Substitutions in a minibinder against a DUF1905 domain-containing protein

The target was a DUF1905 domain-containing protein from the Patescibacteria group.

Target sequence: MKVFAIHGKVWKYEGPAGWYFVYVDKKISEKLREEKSAKRVAWGYIQIRAKVGKTSWDTTVFPTKEGPYLLAIKASVRKKEGIDEGDTVRVACTLL

Starting binder sequence: GGLSEKELKKQVRELAKTVLKLIDGDPKYADAIIKFMKKNSKFPSDKNFEKFVKAFKEVVKEAQQ

Structure prediction before any mutation:
């Protein structure tokens, strides 16, 4: 698997910064955990290029204690694409 | 097995730079993202997480220069 899509509802992490996340689906997360071609940094963080709408950025997906990976959608991307809490987004992801 | 200490340090710094981009380089959010990662993200030990915290604070300071 070199390309995958995230379909999920954007949620806001409560805190002073107000970060916005979407979960990587459980089945995709299980496949990613075993993907040998994934560029991993420290402790299993996977480097990806993400694209939502017309905007691409290089980022990482966070391994979580619960199993599914998390993708943060940073403020500059959210502003360009008009993404708010509660929106369902499709993010096209490429393993770097 | 695993990574050498030198290679782990490089990977931890690479992660720290990536996380800095998540806060758009803004140091006033550094403590908040550290708390988020401690609570929600997976890492092998508190010692390894503290290595990340040290590296992250270094890259935050470098970005202020």

All structures and outcomes here are computed predictions, and none was measured in an experiment.

Mutant 1. L20F+S41Y was predicted to be harmless, scoring level with the starting design. Phe20, in the binder's first helix, made no lasting target contact, just like the leucine. The binder's loop residue Ser41 had hydrogen-bonded to target Tyr45 and the Pro63 backbone. Tyr41 instead bonded to the target's Ala42 backbone and lay against Tyr45, Phe62 and Pro63. Losses elsewhere, including binder Met37's contact with Tyr45, may have offset this. The start remained the incumbent.

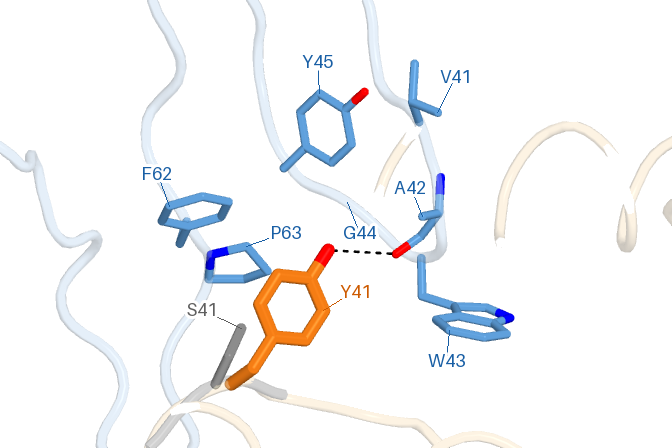
S41Y near target Ala42, Tyr45, Phe62 and Pro63, with the old side chain gray, the new one orange and target residues blue. These views use one predicted model apiece and draw its polar contacts as dashes; the text counts only contacts that most of the models share.

Mutant 2. L15Q+F43K was strongly disfavored by the calculation and was dropped. Binder Leu15, in the first helix, had rested on target Val41, Trp43 and Tyr45, while the binder's loop residue Phe43 also touched that tryptophan. The mutant could not be placed reliably on the target. Polar side chains probably suited this hydrophobic patch poorly, though the pair did not separate the two effects.

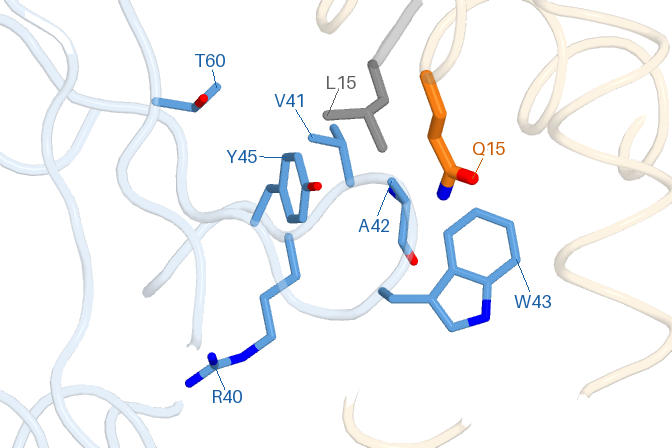
L15Q beside target Val41, Trp43 and Tyr45.

Mutant 3. T18S+L22A scored above the incumbent and replaced it. Both substitutions shortened side chains on the binder's first helix. Thr18 had leaned on target Thr60, whereas Ser18 hydrogen-bonded to target Gln47, and Ala22 kept the leucine's contact with target Phe62. Binder Ile23 newly reached target Phe21 and Phe62, and its backbone bonded to Trp19. Smaller residues may have let the helix settle against the target's strands, but neither could be credited alone.

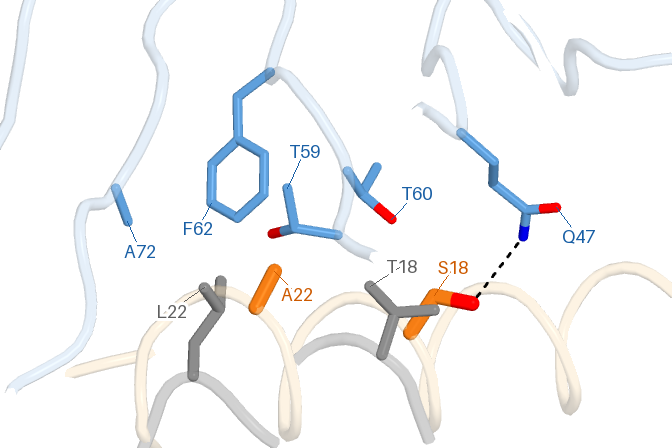
T18S and L22A facing target Gln47, Thr60 and Phe62.

Mutant 4. N40I was computed to be favorable and was carried forward. At the end of the binder's second helix, isoleucine kept the asparagine's backbone-to-backbone hydrogen bond with target Lys65. Binder Lys42 gained contact with target Thr64, while binder Ile23 lost its hold on Trp19's hydrogen bond and on Phe21. The branched, nonpolar side chain may have steadied the adjoining loop, although the contacts did not clearly explain the gain.

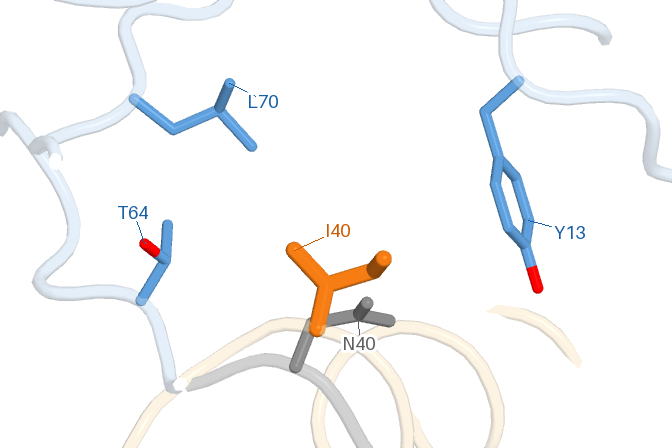
N40I near target Tyr13, Thr64 and Leu70.

Mutant 5. D24E+P44L scored about the same as the incumbent and was not kept. Both sites lay in binder loops. Glu24 preserved the aspartate's contact with target Lys74 and, being longer, added hydrogen bonds to the Ala75 backbone and to Ser76. Leu44 gave up the proline's contact with target Trp43. A gain in one loop may have balanced a loss in the other.

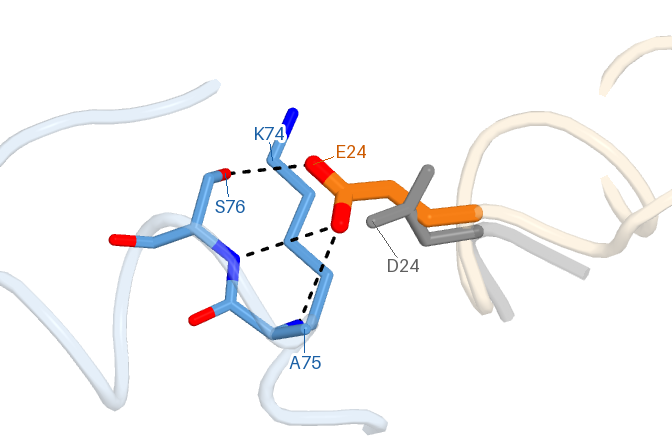
D24E beside target Lys74, Ala75 and Ser76.

Mutant 6. K39Y+N48L was predicted to be very harmful, so the incumbent stayed. Binder Lys39, in the second helix, had only grazed target Tyr13 and Lys65, and binder Asn48, in the third, had lain against target Trp43. No dependable binding arrangement emerged, leaving no new contacts to explain the result or to implicate either substitution.

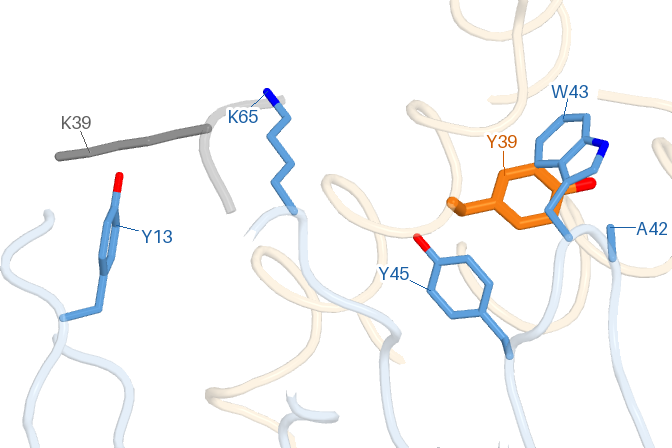
K39Y, with the mutant overlaid on the earlier design's pose, shown with target Tyr13, Trp43 and Lys65.

Mutant 7. A32L was computed to be neutral and was not adopted. Alanine and leucine at this position in the binder's second helix both touched target Pro16, and binder Ile23 merely swapped target Phe62 for Phe21. The site apparently had room for a larger hydrophobic side chain but offered it no new partner.

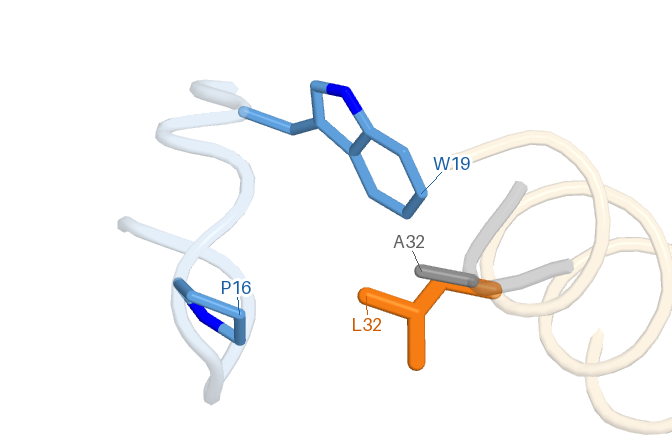
A32L next to target Pro16 and Trp19.

Mutant 8. G25D+I33L made no appreciable difference in the calculation, and the incumbent stood. The binder's loop residue Gly25 had scarcely reached target Trp19, whereas Asp25 hydrogen-bonded to it. In the second helix, Leu33 rested on the same tryptophan as the isoleucine had. An exposed hydrogen bond competes with water, which may be why this one brought no evident benefit.

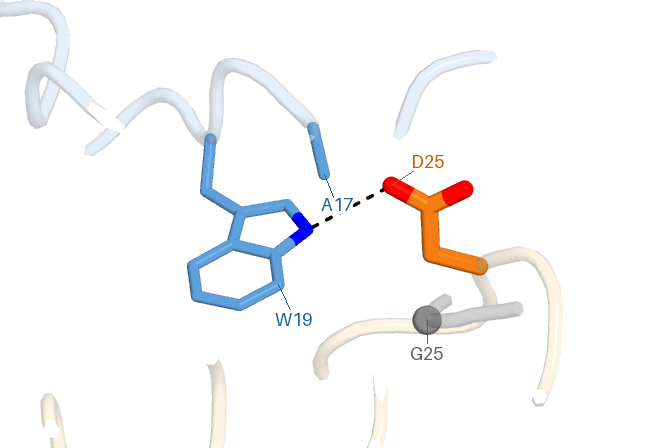
G25D near target Ala17 and Trp19.

Mutant 9. L15Q+I40Q scored far below the incumbent and was discarded. Binder Gln15 still sat against target Val41, Ala42, Trp43 and Tyr45, and binder Gln40 kept the backbone bond with target Lys65. With the same partners at both sites, the likely cost was chemical: an amide at binder position 15 lay in nonpolar surroundings without bonding to the target. That agreed with mutant 2, although removing Ile40 could also have contributed.

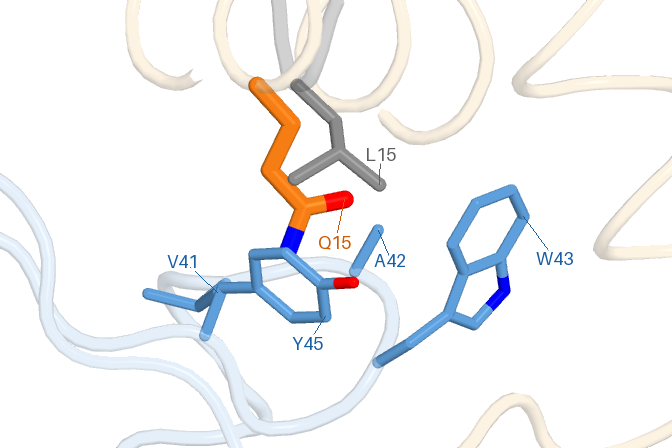
L15Q among target Val41, Ala42, Trp43 and Tyr45.

Mutant 10. K21H+M37Y was computed to be highly unfavorable and was set aside. In the binder's first helix, Lys21 had been in marginal contact with target Asp58, and His21 hydrogen-bonded to that residue's backbone. In the second helix, Met37 had spanned target Tyr45 and Phe62, but Tyr37 touched only Tyr45. A rigid ring may have fitted between these aromatics less well than flexible methionine, though the histidine's share was unknown.

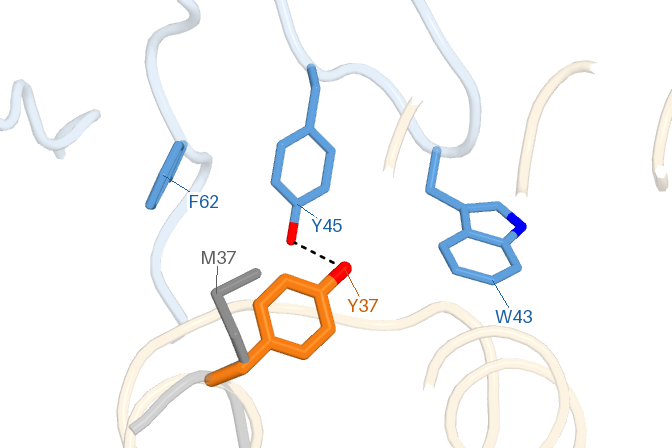
M37Y beside target Trp43, Tyr45 and Phe62.

Mutant 11. E14M+D24G was predicted to be harmless but no help, leaving the incumbent in place. Met14, in the binder's first helix, made a nonpolar contact with target Val41, which the glutamate had hardly reached. Binder Gly24 largely surrendered the aspartate's contact with target Lys74. Either the effects cancelled or neither site mattered much.

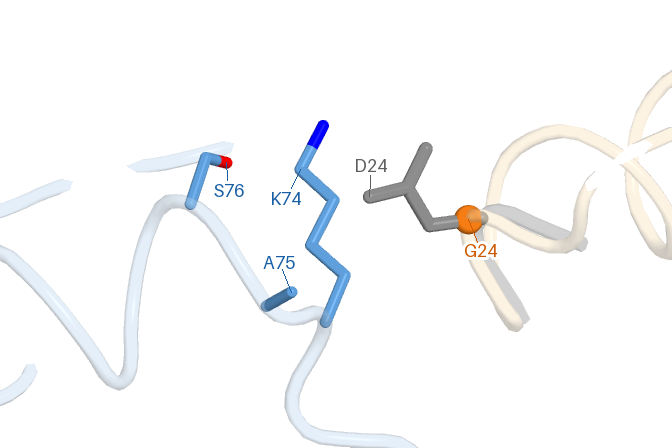
D24G near target Lys74, Ala75 and Ser76.

Mutant 12. P44L, now on its own, was predicted to bind worse and was not retained. Binder Pro44 had lain against target Trp43, but leucine only brushed it, and binder Leu8 also lost contact with that ring. Proline probably offered both a compact nonpolar surface and a restrained loop. Comparison with mutant 5 suggested that Glu24 had compensated for this substitution there.

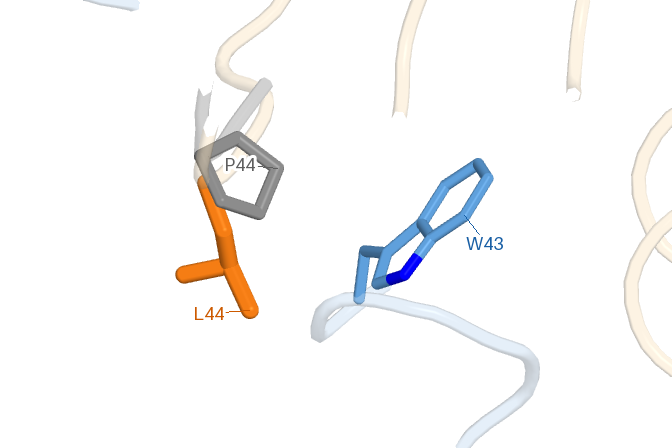
P44L beside target Trp43.

Mutant 13. The calculation heavily disfavored A22Q, and alanine was kept. Binder Gln22 still touched target Phe62 and added a hydrogen bond to the Thr60 backbone, but neighboring binder Ile23 lost Phe62. In line with mutant 3, the helix seemed to need a small residue here, and a new hydrogen bond did not make up for the bulk.

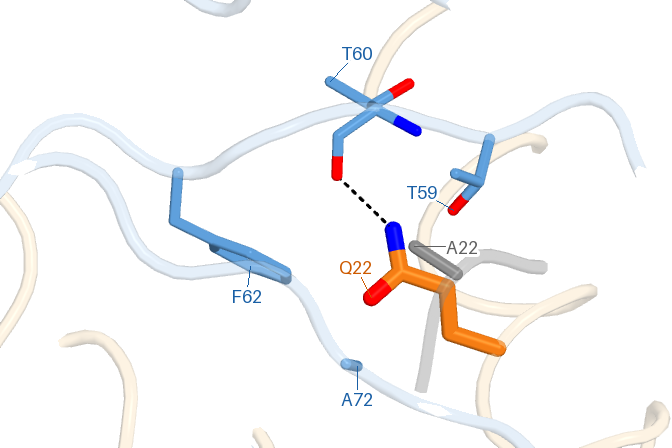
A22Q facing target Thr59, Thr60, Phe62 and Ala72.

Mutant 14. F36H was predicted to bind much worse and was dropped. Binder Phe36, in the second helix, had nestled among target Tyr13, Trp19, Phe21 and Phe62. His36 hydrogen-bonded to Tyr13 and still touched Trp19, but no longer reached either phenylalanine. Binder Ile40 picked up aromatic contacts while losing its backbone bond with target Lys65. The smaller, polar ring was evidently a poor match for this aromatic cluster.

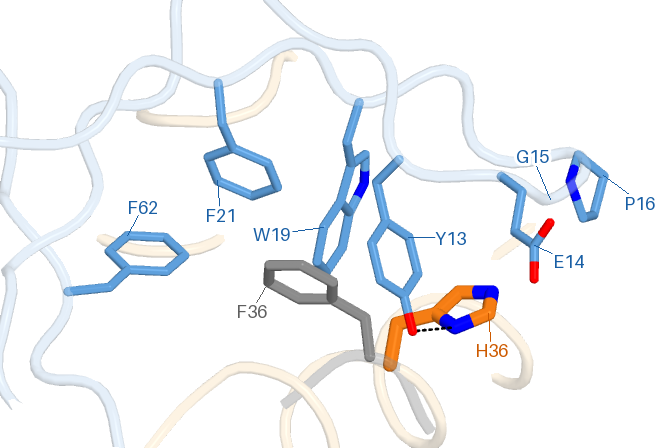
F36H among target Tyr13, Trp19, Phe21 and Phe62.

Mutant 15. F36Y+M37V fell far below the incumbent in the calculation and was not kept. Binder Tyr36 retained target Tyr13, Trp19 and Phe21 but lost Phe62. Binder Val37 scarcely reached target Tyr45 and Phe62, both of which methionine had covered. The added hydroxyl, the shorter side chain or both may have loosened the second helix's fit.

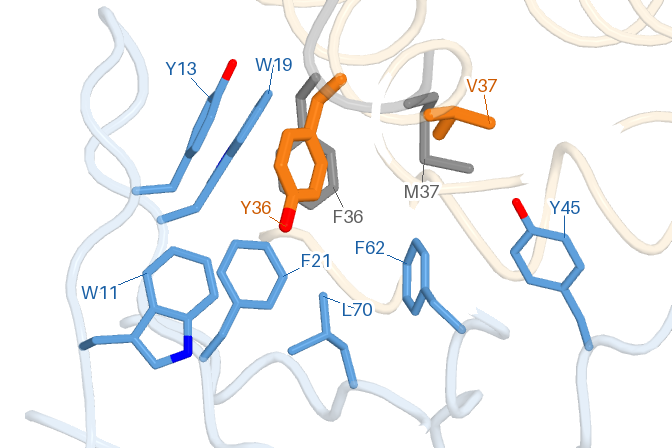
F36Y and M37V with target Tyr13, Trp19, Phe21, Tyr45 and Phe62.

Mutant 16. Y29D+S41Y was favored by the calculation and became the incumbent. The binder's loop residue Asp29 kept the tyrosine's contact with target Pro16 but let go of Ala17. Binder Tyr41 replaced the serine's hydrogen bonds with one to the target's Trp43 backbone, and lay against Phe62 and Pro63. The first helix's contacts also changed: binder Leu8 bonded through its backbone to Trp43 and Gln11 bonded to the target's Ala42 backbone, while Leu15 left Val41 and Ala42. Since S41Y had been part of a neutral pair in mutant 1, the gain could have depended on Asp29 or on the substitutions adopted in between.

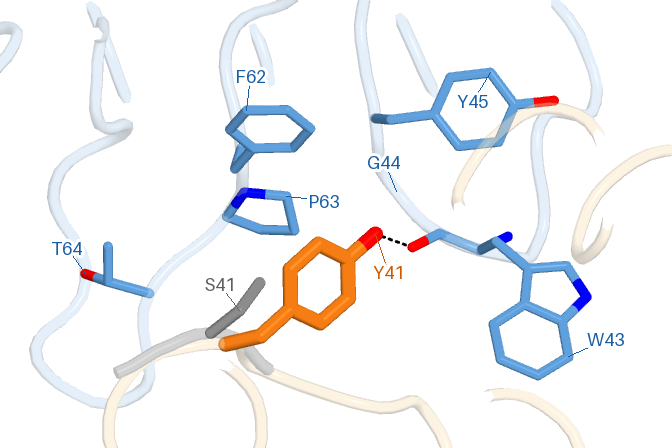
S41Y beside target Trp43, Tyr45, Phe62 and Pro63.

Mutant 17. L3F+A22P was computed to be strongly unfavorable, and the incumbent held. Near the binder's N terminus, Leu3 had touched target Arg40, whereas Phe3 only skimmed Trp43. Binder Pro22 lost the alanine's contact with target Phe62 and made faint ones with Ala72 and Lys74. Proline cannot donate a helical backbone hydrogen bond and may have distorted the helix, though its effect was not isolated.

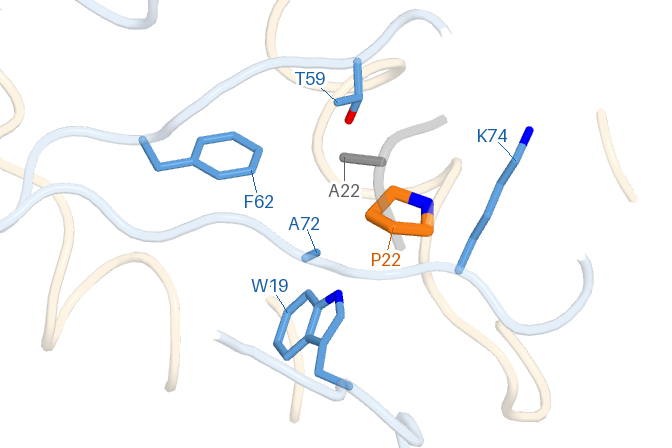
A22P near target Phe62, Ala72 and Lys74.

Mutant 18. K21R+A22L scored well below the incumbent and was discarded. Binder Arg21 lost even the lysine's slight contacts with target Asp58 and Lys74. The restored binder Leu22 met target Thr59 and Thr60 instead of Phe62, and binder Leu8 and Gln11 lost their backbone bonds to target Trp43 and Tyr45. Bulk at position 22 probably displaced the helix, consistent with mutant 13, but the arginine could not be excluded.

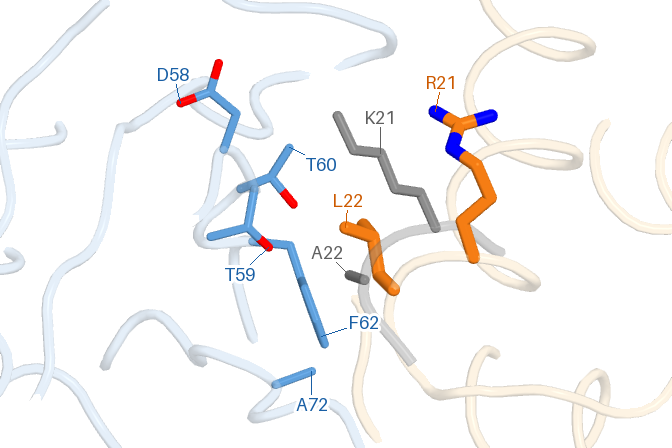
K21R and A22L with target Asp58, Thr59, Thr60 and Phe62.

Mutant 19. S18Q was predicted to be very harmful and was not adopted. Binder Ser18 had by then come to rest on target Thr60 and Phe62. Gln18 hydrogen-bonded to Thr60 but lost Phe62, and the backbone bonds of binder Leu8 and Gln11 disappeared again. The longer side chain seemed to push the helix out of position.

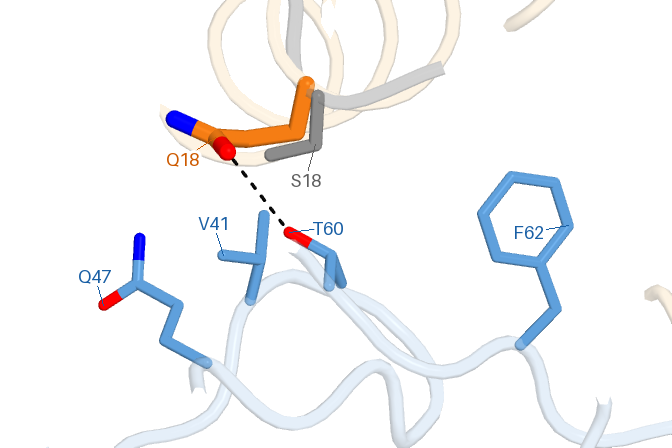
S18Q facing target Gln47, Thr60 and Phe62.

The best design overall was mutant 16, carrying T18S+L22A+Y29D+N40I+S41Y. It scored far above the start, and its interface was predicted with confidence.

Final binder sequence: GGLSEKELKKQVRELAKSVLKAIDGDPKDADAIIKFMKKIYKFPSDKNFEKFVKAFKEVVKEAQQ

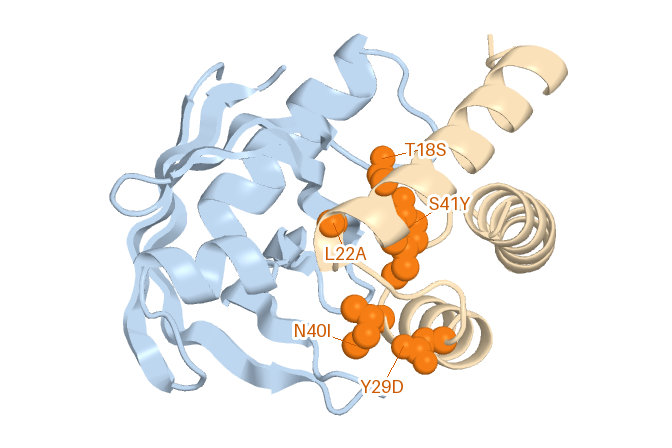
The whole final complex, with the target pale blue, the binder pale orange and the side chains that differ from the start as orange spheres.

The predictions favored a binder that covered the target's exposed aromatics with well-fitted nonpolar side chains. Binder Phe36, flanked by Ile23 and Ile33, served the Tyr13, Trp19 and Phe21 cluster. Binder Leu15 lay on target Tyr45 and Phe62, while Val12, Phe43 and Pro44 met target Trp43. Where the first helix crossed target Thr60 and Phe62, small residues were preferred: serine at binder position 18 and alanine at 22.

Binder positions 38, 40 and 42 made backbone hydrogen bonds with target Lys65 and Pro63, and isoleucine was favored over asparagine at 40. Binder Gln11, Glu14 and Tyr41 supplied hydrogen bonds around the target's Arg40 to Gln47 stretch, although none was shown to help by itself.

The calculation argued most directly against glutamine at binder position 18 or 22, histidine at 36 and leucine at 44. Paired substitutions also cautioned against a polar residue at 15, proline or leucine at 22, tyrosine at 36 and replacing Met37. Binder positions 24, 25, 32 and 33 appeared more tolerant. Above all, the predictions disfavored buying a new hydrogen bond at the cost of close packing against the target's aromatic rings.